Q: What is the target, and where does the binder sit?

A: It is the prefoldin alpha subunit from Methanosarcinaceae, or possibly one domain of it. The site combines two helical stretches, rich in methionine and other nonpolar side chains, with a more polar patch of strand and loop.

Q: Here is the target sequence: MADMNGQDPRVLANQHREFQKRAEMVQQQMSMVQISLEDCNRAINTIDELNTVSAGSEIMFPIGSGSFIYANISHTDKAVVDIGAGLTVERPLPEAKEILQRRREKLTTALDNMNNTLAQLSQQMQAIESFLAKLQQPQGNAGSQ

And here is the starting design, a 63-residue minibinder: STAIERSLRAQIAANKIKLAKLKIHHQQAKDMGAAKDTVEVFKDLIDLTKNKIAILKEQLAAQ

How are its mutants judged?

A: Structures and outcomes alike are computed, not measured, with each swap's effect inferred from a predicted interface. Every mutant is made from the baseline, the best binder design so far, and compared with it.

Q: What happens with Met32→Trp and Phe42→Asp?

A: Met32, on the binder's first helix, lies against target Arg22 and Met25. Phe42, on its second, rests on target Gln29, Val33 and Met114. Predicted affinity is far lower, and the mutant has no reliable placement. Putting a charge against valine and methionine is probably costly, though the two swaps are not separated here.

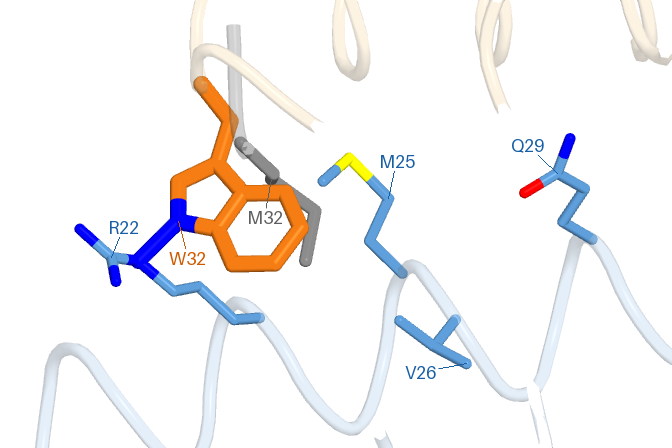
Met32→Trp beside target Arg22, Met25, Val26 and Gln29, with the old side chain gray, the new one orange and target residues blue. Here and below, any dashes link polar atoms that lie close in one sampled model; some don't hold up in repeat predictions, and the text doesn't count them.

Q: How about His25→Asn with Leu45→Ala?

A: Binder His25 touches Gln28, Gln29 and Met32 of the target, while Leu45 meets target Ser36 and Leu107. This is a poorer predicted binder. Asn25 keeps only Gln29, Ala45 just grazes Ser36, and binder Ile55 leaves target Thr88. A new salt bridge from binder Lys18 to target Asp39 apparently cannot make up for the lost packing.

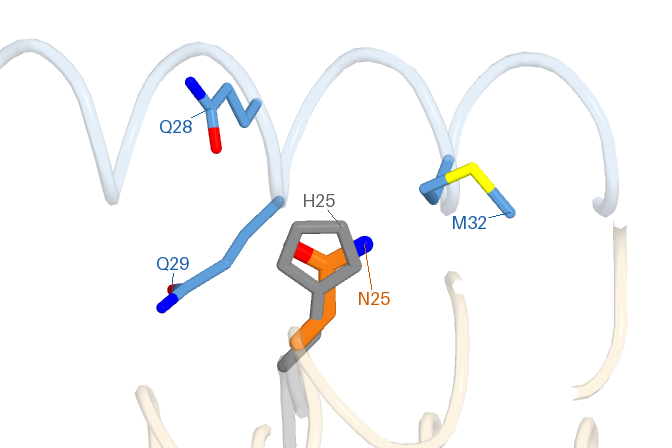
His25→Asn with target Gln28, Gln29 and Met32.

Q: What does Asn51→Glu do?

A: Asn51, on the second helix, hydrogen-bonds to target Asp82 and Thr88 and sits against Gly86. The swap lowers predicted affinity. Glutamate retains Thr88 and Gly86 but loses Asp82, and binder Ile55 slips off Thr88. The likely reason is that an amide can donate a hydrogen bond to aspartate, whereas another carboxylate repels it.

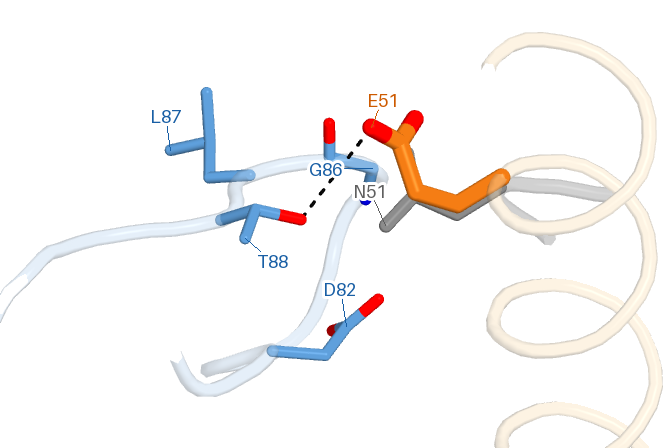
Asn51→Glu among target Asp82, Gly86, Leu87 and Thr88.

Q: And Thr38→Leu together with Leu48→Asn?

A: Both are on the second helix, Thr38 against target Met114 and Leu48 against target Asp82 and Arg103. The mutant is a much poorer predicted binder, with no dependable pose to inspect. Leucine may be too large at 38, or asparagine too short and polar at 48, or both.

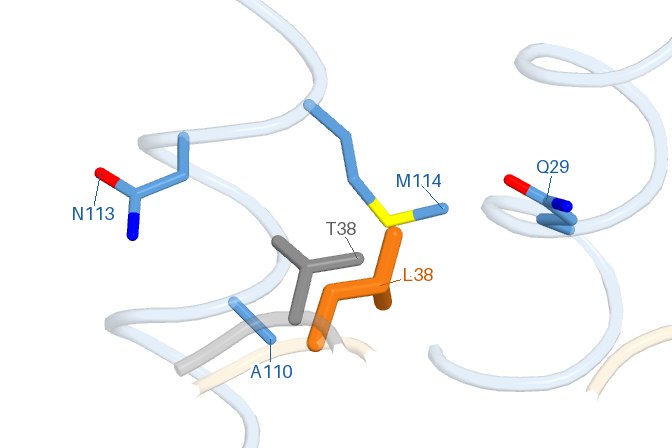
Thr38→Leu near target Gln29, Ala110, Asn113 and Met114.

Q: What about Leu22→Lys?

A: Leu22, on the first helix, leans on the target's Met32. Predicted affinity drops. Lysine still reaches that methionine, but neighbouring binder Lys21 no longer does. A charged side chain is plausibly a less suitable partner than leucine for this greasy spot.

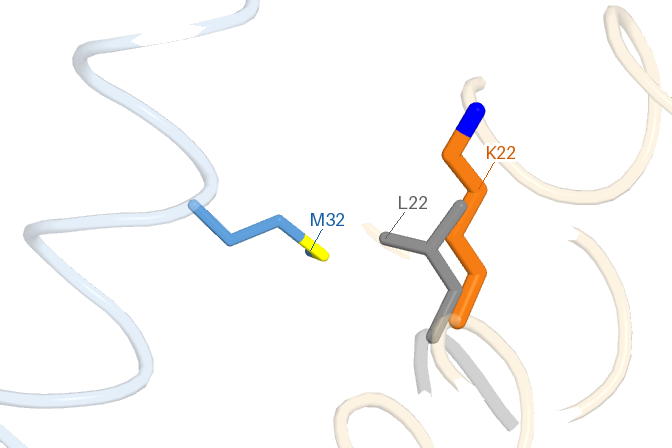
Leu22→Lys next to target Met32.

Q: How does Lys18→Met with Phe42→Ser fare?

A: Lys18, on the first helix, only brushes target Met32, while Phe42 covers target Gln29, Val33 and Met114. Predicted affinity is much lower, and no convincing complex forms. Since Lys18 contributes so little contact, losing the aromatic ring is the likelier cause.

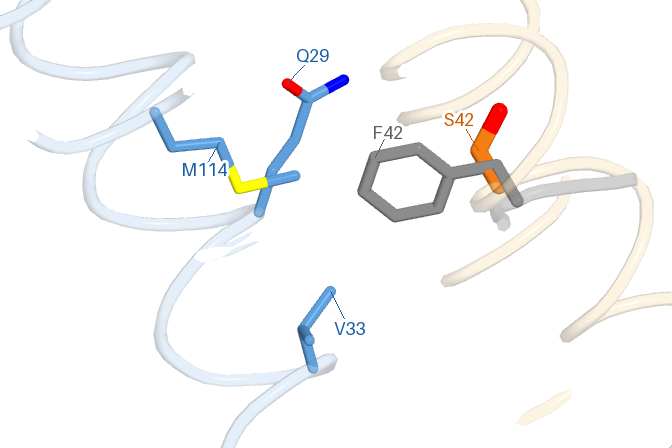
Phe42→Ser with target Gln29, Val33 and Met114.

Q: And Lys18→Val plus Glu40→Trp?

A: Both lie at the fringe, Lys18 skimming target Met32 and Glu40 skimming target Lys106. Predicted affinity is about the same, so the baseline stays. Neither new residue holds a steady contact, and binder Leu48 loses its touch on target Asp82. Nonpolar bulk seems to add little where it does not engage the target.

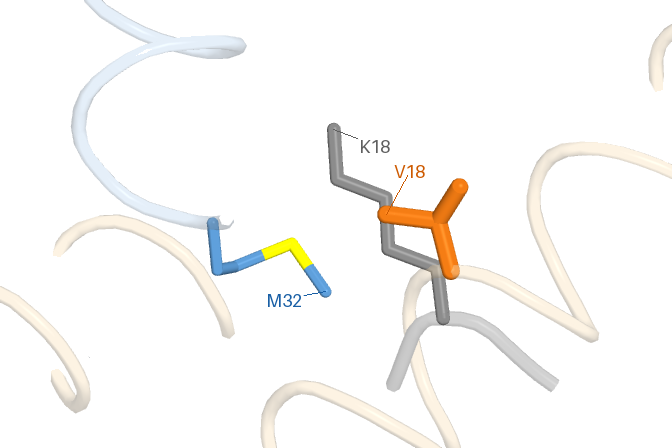
Lys18→Val near target Met32.

Q: What comes of Lys21→Phe and Asp47→Tyr?

A: Binder Lys21 lies along target Met32, and Asp47 has no regular partner on the target. The pair makes a poorer predicted binder. Phe21 hardly reaches that methionine, Tyr47 only grazes target Asp82 and Gly86, and binder Ile55 loses target Thr88. The rings appear to exchange established packing for glancing contacts.

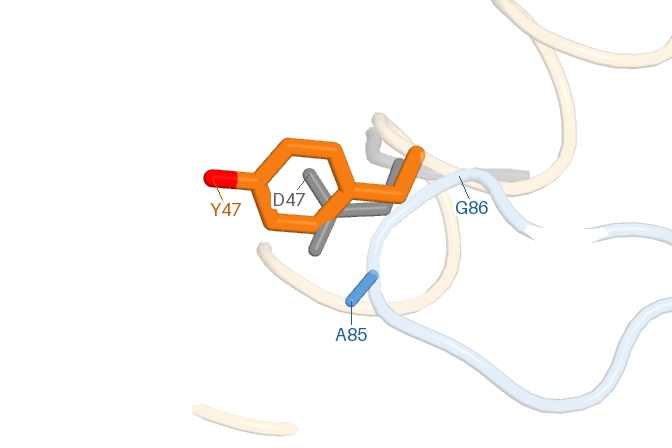
Asp47→Tyr beside target Ala85 and Gly86.

Q: What about Ala54→Lys with Ile55→Asn?

A: Late in the second helix, Ala54 makes no lasting contact and Ile55 rests on target Thr88. Predicted affinity is higher, and both swaps enter the baseline. Lys54 hydrogen-bonds to the backbone of target Gly86, and Asn55 to Thr88. Polar side chains probably suit the backbone and hydroxyl groups on offer here, though neither swap can be credited alone.

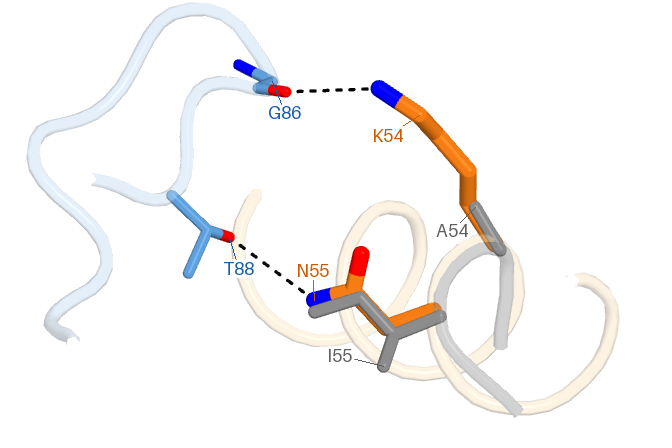
Ala54→Lys and Ile55→Asn with target Gly86 and Thr88.

Q: How do Asn51→Ser and Asn55→Val compare with that?

A: Both asparagines hydrogen-bond to target Thr88, and Asn51 also engages target Asp82 and Gly86. This mutant is a poorer predicted binder. Ser51 keeps the Asp82 bond and the Gly86 contact, but Val55 scarcely meets Thr88, and binder Lys54 loses its backbone bond. The thinner hydrogen-bond network is the likely cost.

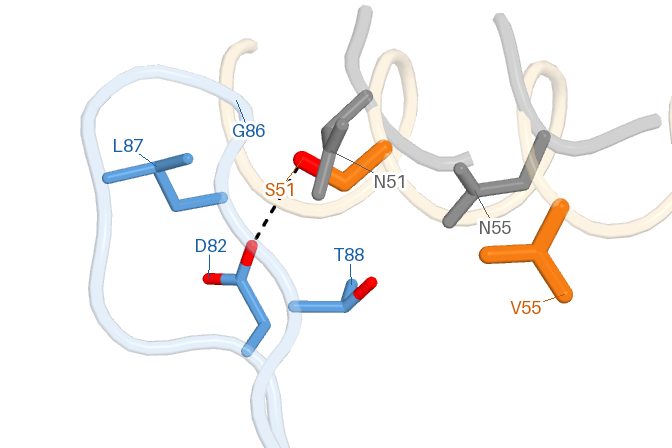
Asn51→Ser and Asn55→Val among target Asp82, Gly86, Leu87 and Thr88.

Q: What happens with His25→Ala and Asp37→Ser?

A: His25 contacts target Gln28, Gln29 and Met32, and Asp37, early in the second helix, touches target Thr109. The result is a better predicted binder and becomes the baseline. Ala25 keeps the methionine contact, while Ser37 hydrogen-bonds to target Asn113, which binder Ala35 no longer touches. The new bond may help, as may shedding bulk or charge; the pairing leaves that open.

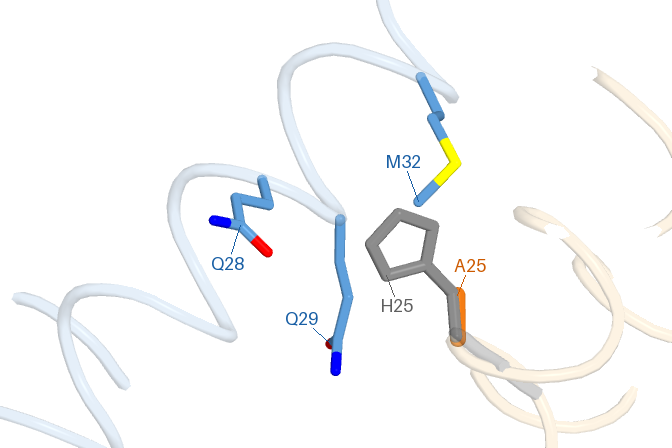
His25→Ala beside target Gln28, Gln29 and Met32.

Q: And Met32→Trp paired with Asn55→Leu?

A: Binder Met32 now touches target Arg22, Met25 and Val26, and Asn55 bonds to target Thr88. Predicted affinity is lower. Trp32 loses Val26, Leu55 merely rests on Thr88, and binder Lys54 releases target Gly86, although the backbone of binder Ala25 gains a bond to target Gln29. The lost polar contacts may explain it. Because a pose survives with tryptophan, Phe42→Asp looks the likelier cause of the earlier collapse.

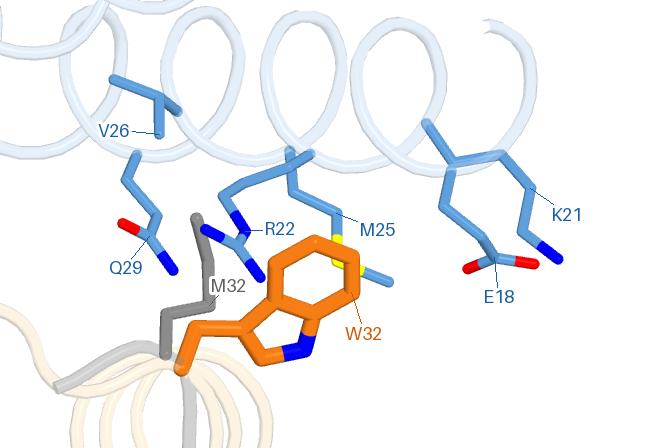
Met32→Trp with target residues including Arg22, Met25, Val26 and Gln29.

Q: What about Val41→Ile and Phe42→Gln?

A: Val41 sits against target Lys106 and Ala110, and Phe42 against target Gln29, Val33 and Met114. Predicted affinity falls steeply, leaving no trustworthy pose. That fits the other polar replacements at 42, but the larger isoleucine could also crowd position 41.

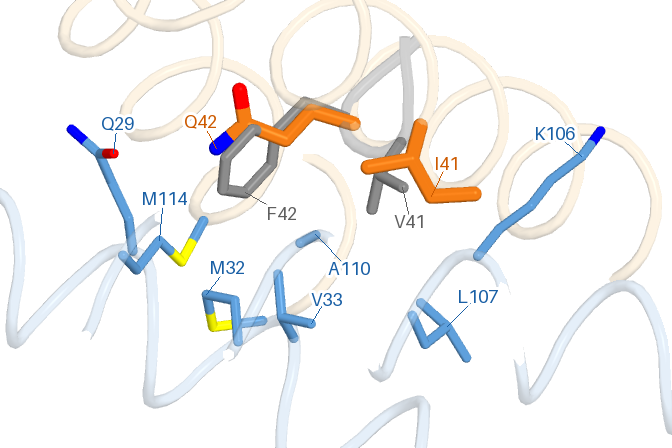
Val41→Ile and Phe42→Gln with target residues including Gln29, Val33, Lys106, Ala110 and Met114.

Q: What does Leu48→Val do alone?

A: Leu48 spans target Asp82 and Arg103. With valine, the design is a poorer predicted binder. It reaches only Asp82, and the bond from binder Lys54 to target Gly86 disappears. Both side chains are nonpolar, so length or shape probably matters here.

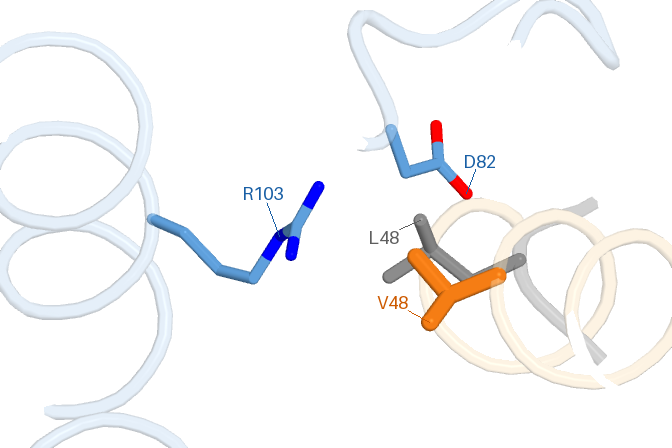
Leu48→Val beside target Asp82 and Arg103.

Q: And Val41→Arg?

A: Val41 nestles against target Lys106 and Ala110. The mutant is a far poorer predicted binder and cannot be placed with confidence. Arginine is probably too long for this close approach between helices, and it brings positive charge near the target's lysine.

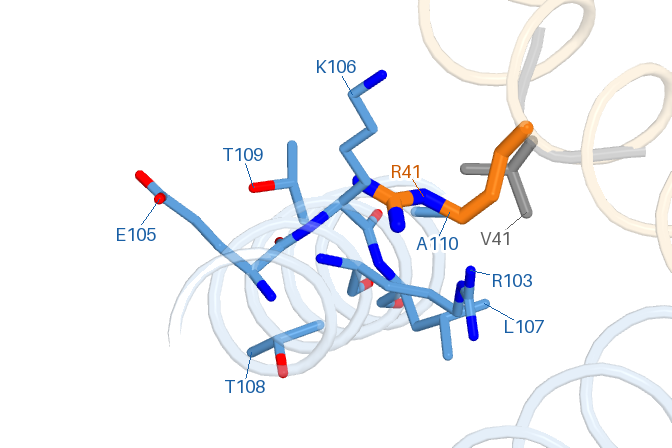
Val41→Arg laid onto the earlier design's pose, with target residues including Arg103, Lys106, Leu107 and Ala110.

Q: How does Phe42→Leu with Asn55→Ile turn out?

A: Phe42 lies on target Gln29, Val33 and Met114, and Asn55 bonds to target Thr88. Predicted affinity goes down. Leu42 only brushes Gln29 and Val33, and Ile55 touches Thr88 without the bond. Binder Ala25 shifts from target Met32 to Gln29, binder Lys21 and Leu45 pick up target Met32 and Val33 respectively, and binder Asp44 loses its salt bridge to target Lys106. Leucine may be greasy enough to preserve a pose yet too small to replace the ring.

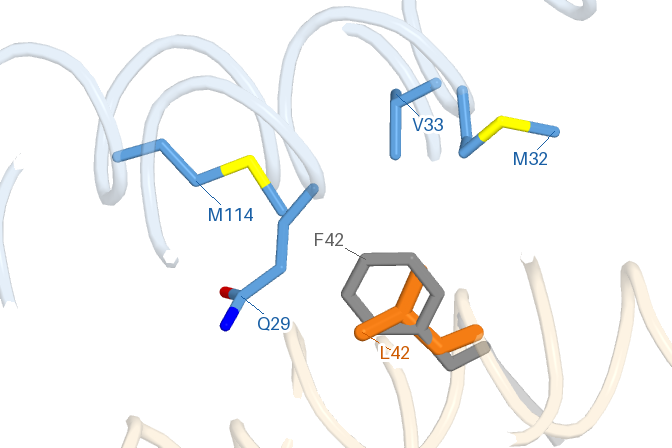
Phe42→Leu with target Gln29, Met32, Val33 and Met114.

Q: What about Thr38→Val?

A: Thr38 touches target Met114. This swap raises predicted affinity and joins the baseline. Val38 meets target Ala110 as well as Met114. Binder Ala35, Val41 and Phe42 gain target Asn113, Val33 and Met32 respectively, while binder Leu45 loses target Leu107. Exchanging a hydroxyl for a methyl likely suits the nonpolar surroundings without adding leucine's bulk.

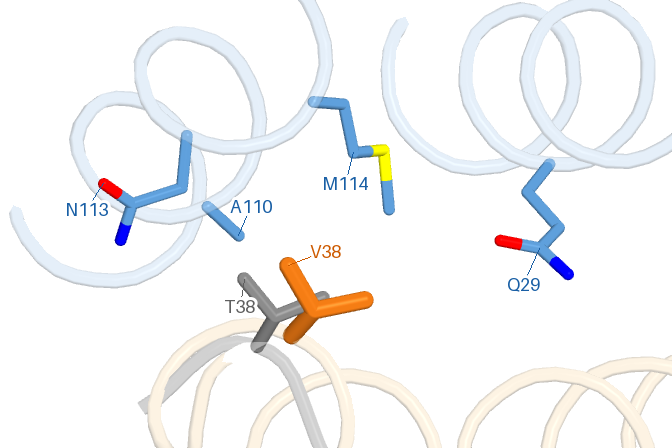
Thr38→Val near target Gln29, Ala110, Asn113 and Met114.

Q: What does Val41→Phe do?

A: Val41 is now surrounded by target Val33, Lys106, Leu107 and Ala110. Predicted affinity is far lower, and no credible pose emerges. Uncharged phenylalanine fares much as arginine does, which points to limited room at this position.

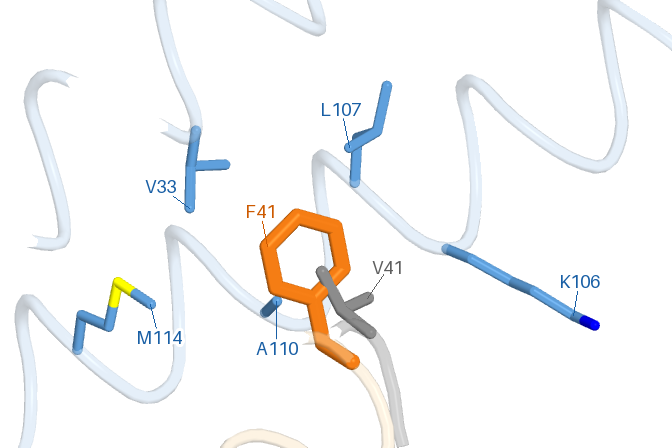
Val41→Phe among target Val33, Lys106, Leu107, Ala110 and Met114.

Q: And Phe42→Leu with Leu48→Ile?

A: In this baseline Phe42 covers target Gln29, Met32 and Val33, and Leu48 touches target Asp82 and Arg103. The mutant is a poorer predicted binder. Ile48 keeps its partners, but Leu42 merely skims Gln29 and Val33. Binder Lys21 replaces Ala25 against target Met32, and binder Leu45 gains target Val33 and Leu107. The missing ring is again the likelier cause, although no mutant isolates it.

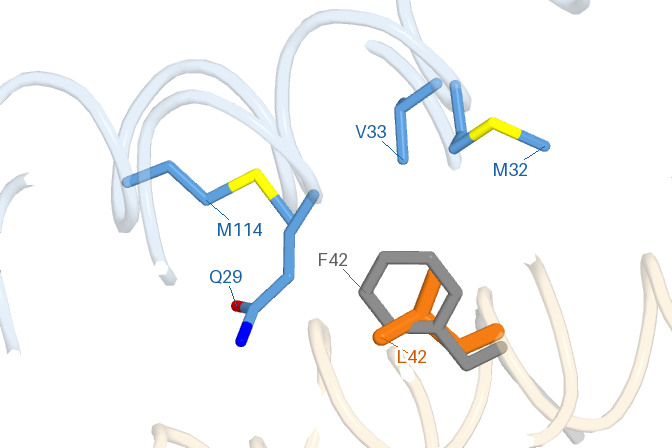
Phe42→Leu beside target Gln29, Met32, Val33 and Met114.

Q: Which design ranks highest overall?

A: The one carrying His25→Ala, Asp37→Ser, Thr38→Val, Ala54→Lys and Ile55→Asn. It is a far better predicted binder than the start, with a confidently modelled interface. Its sequence is: STAIERSLRAQIAANKIKLAKLKIAHQQAKDMGAAKSVVEVFKDLIDLTKNKIKNLKEQLAAQ

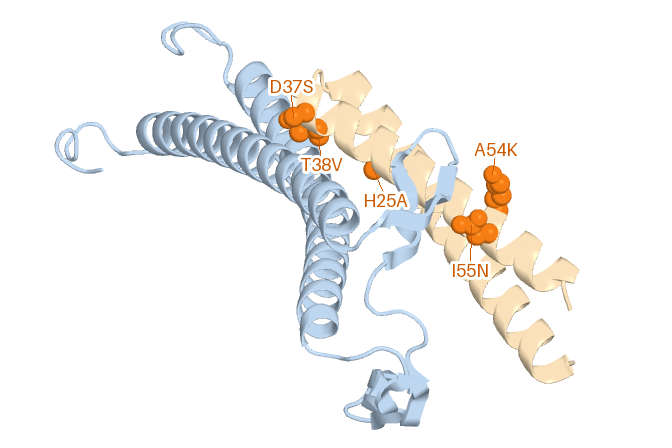
The whole final complex, target pale blue and binder pale orange, with side chains that differ from the start as orange spheres.

Q: So what does this target want from a binder?

A: The predictions favor a closely fitted nonpolar core on the binder's second helix. That means valine at 38 against target Ala110 and Met114, valine at 41 between the target's helices, and phenylalanine at 42 over target Gln29, Met32 and Val33. Binder Leu45 and Leu48 extend this face, and Asp44 pairs with target Lys106. On the first helix, leucine is preferred to lysine at 22, while binder Ala25, Gln28 and Met32 lie against the target's Met25 or Met32.

Around that core, the predictions favor hydrogen bonds: binder Ser37 to target Asn113, and binder Asn51, Lys54 and Asn55 to the target patch of Asp82, Gly86 and Thr88. Of these positions, only 51 is tested alone. They disfavor large side chains at 41, a shorter one at 48 and an acid at 51. On the evidence of paired swaps, they also disfavor giving up the ring at 42, especially for a polar residue, and making 55 nonpolar.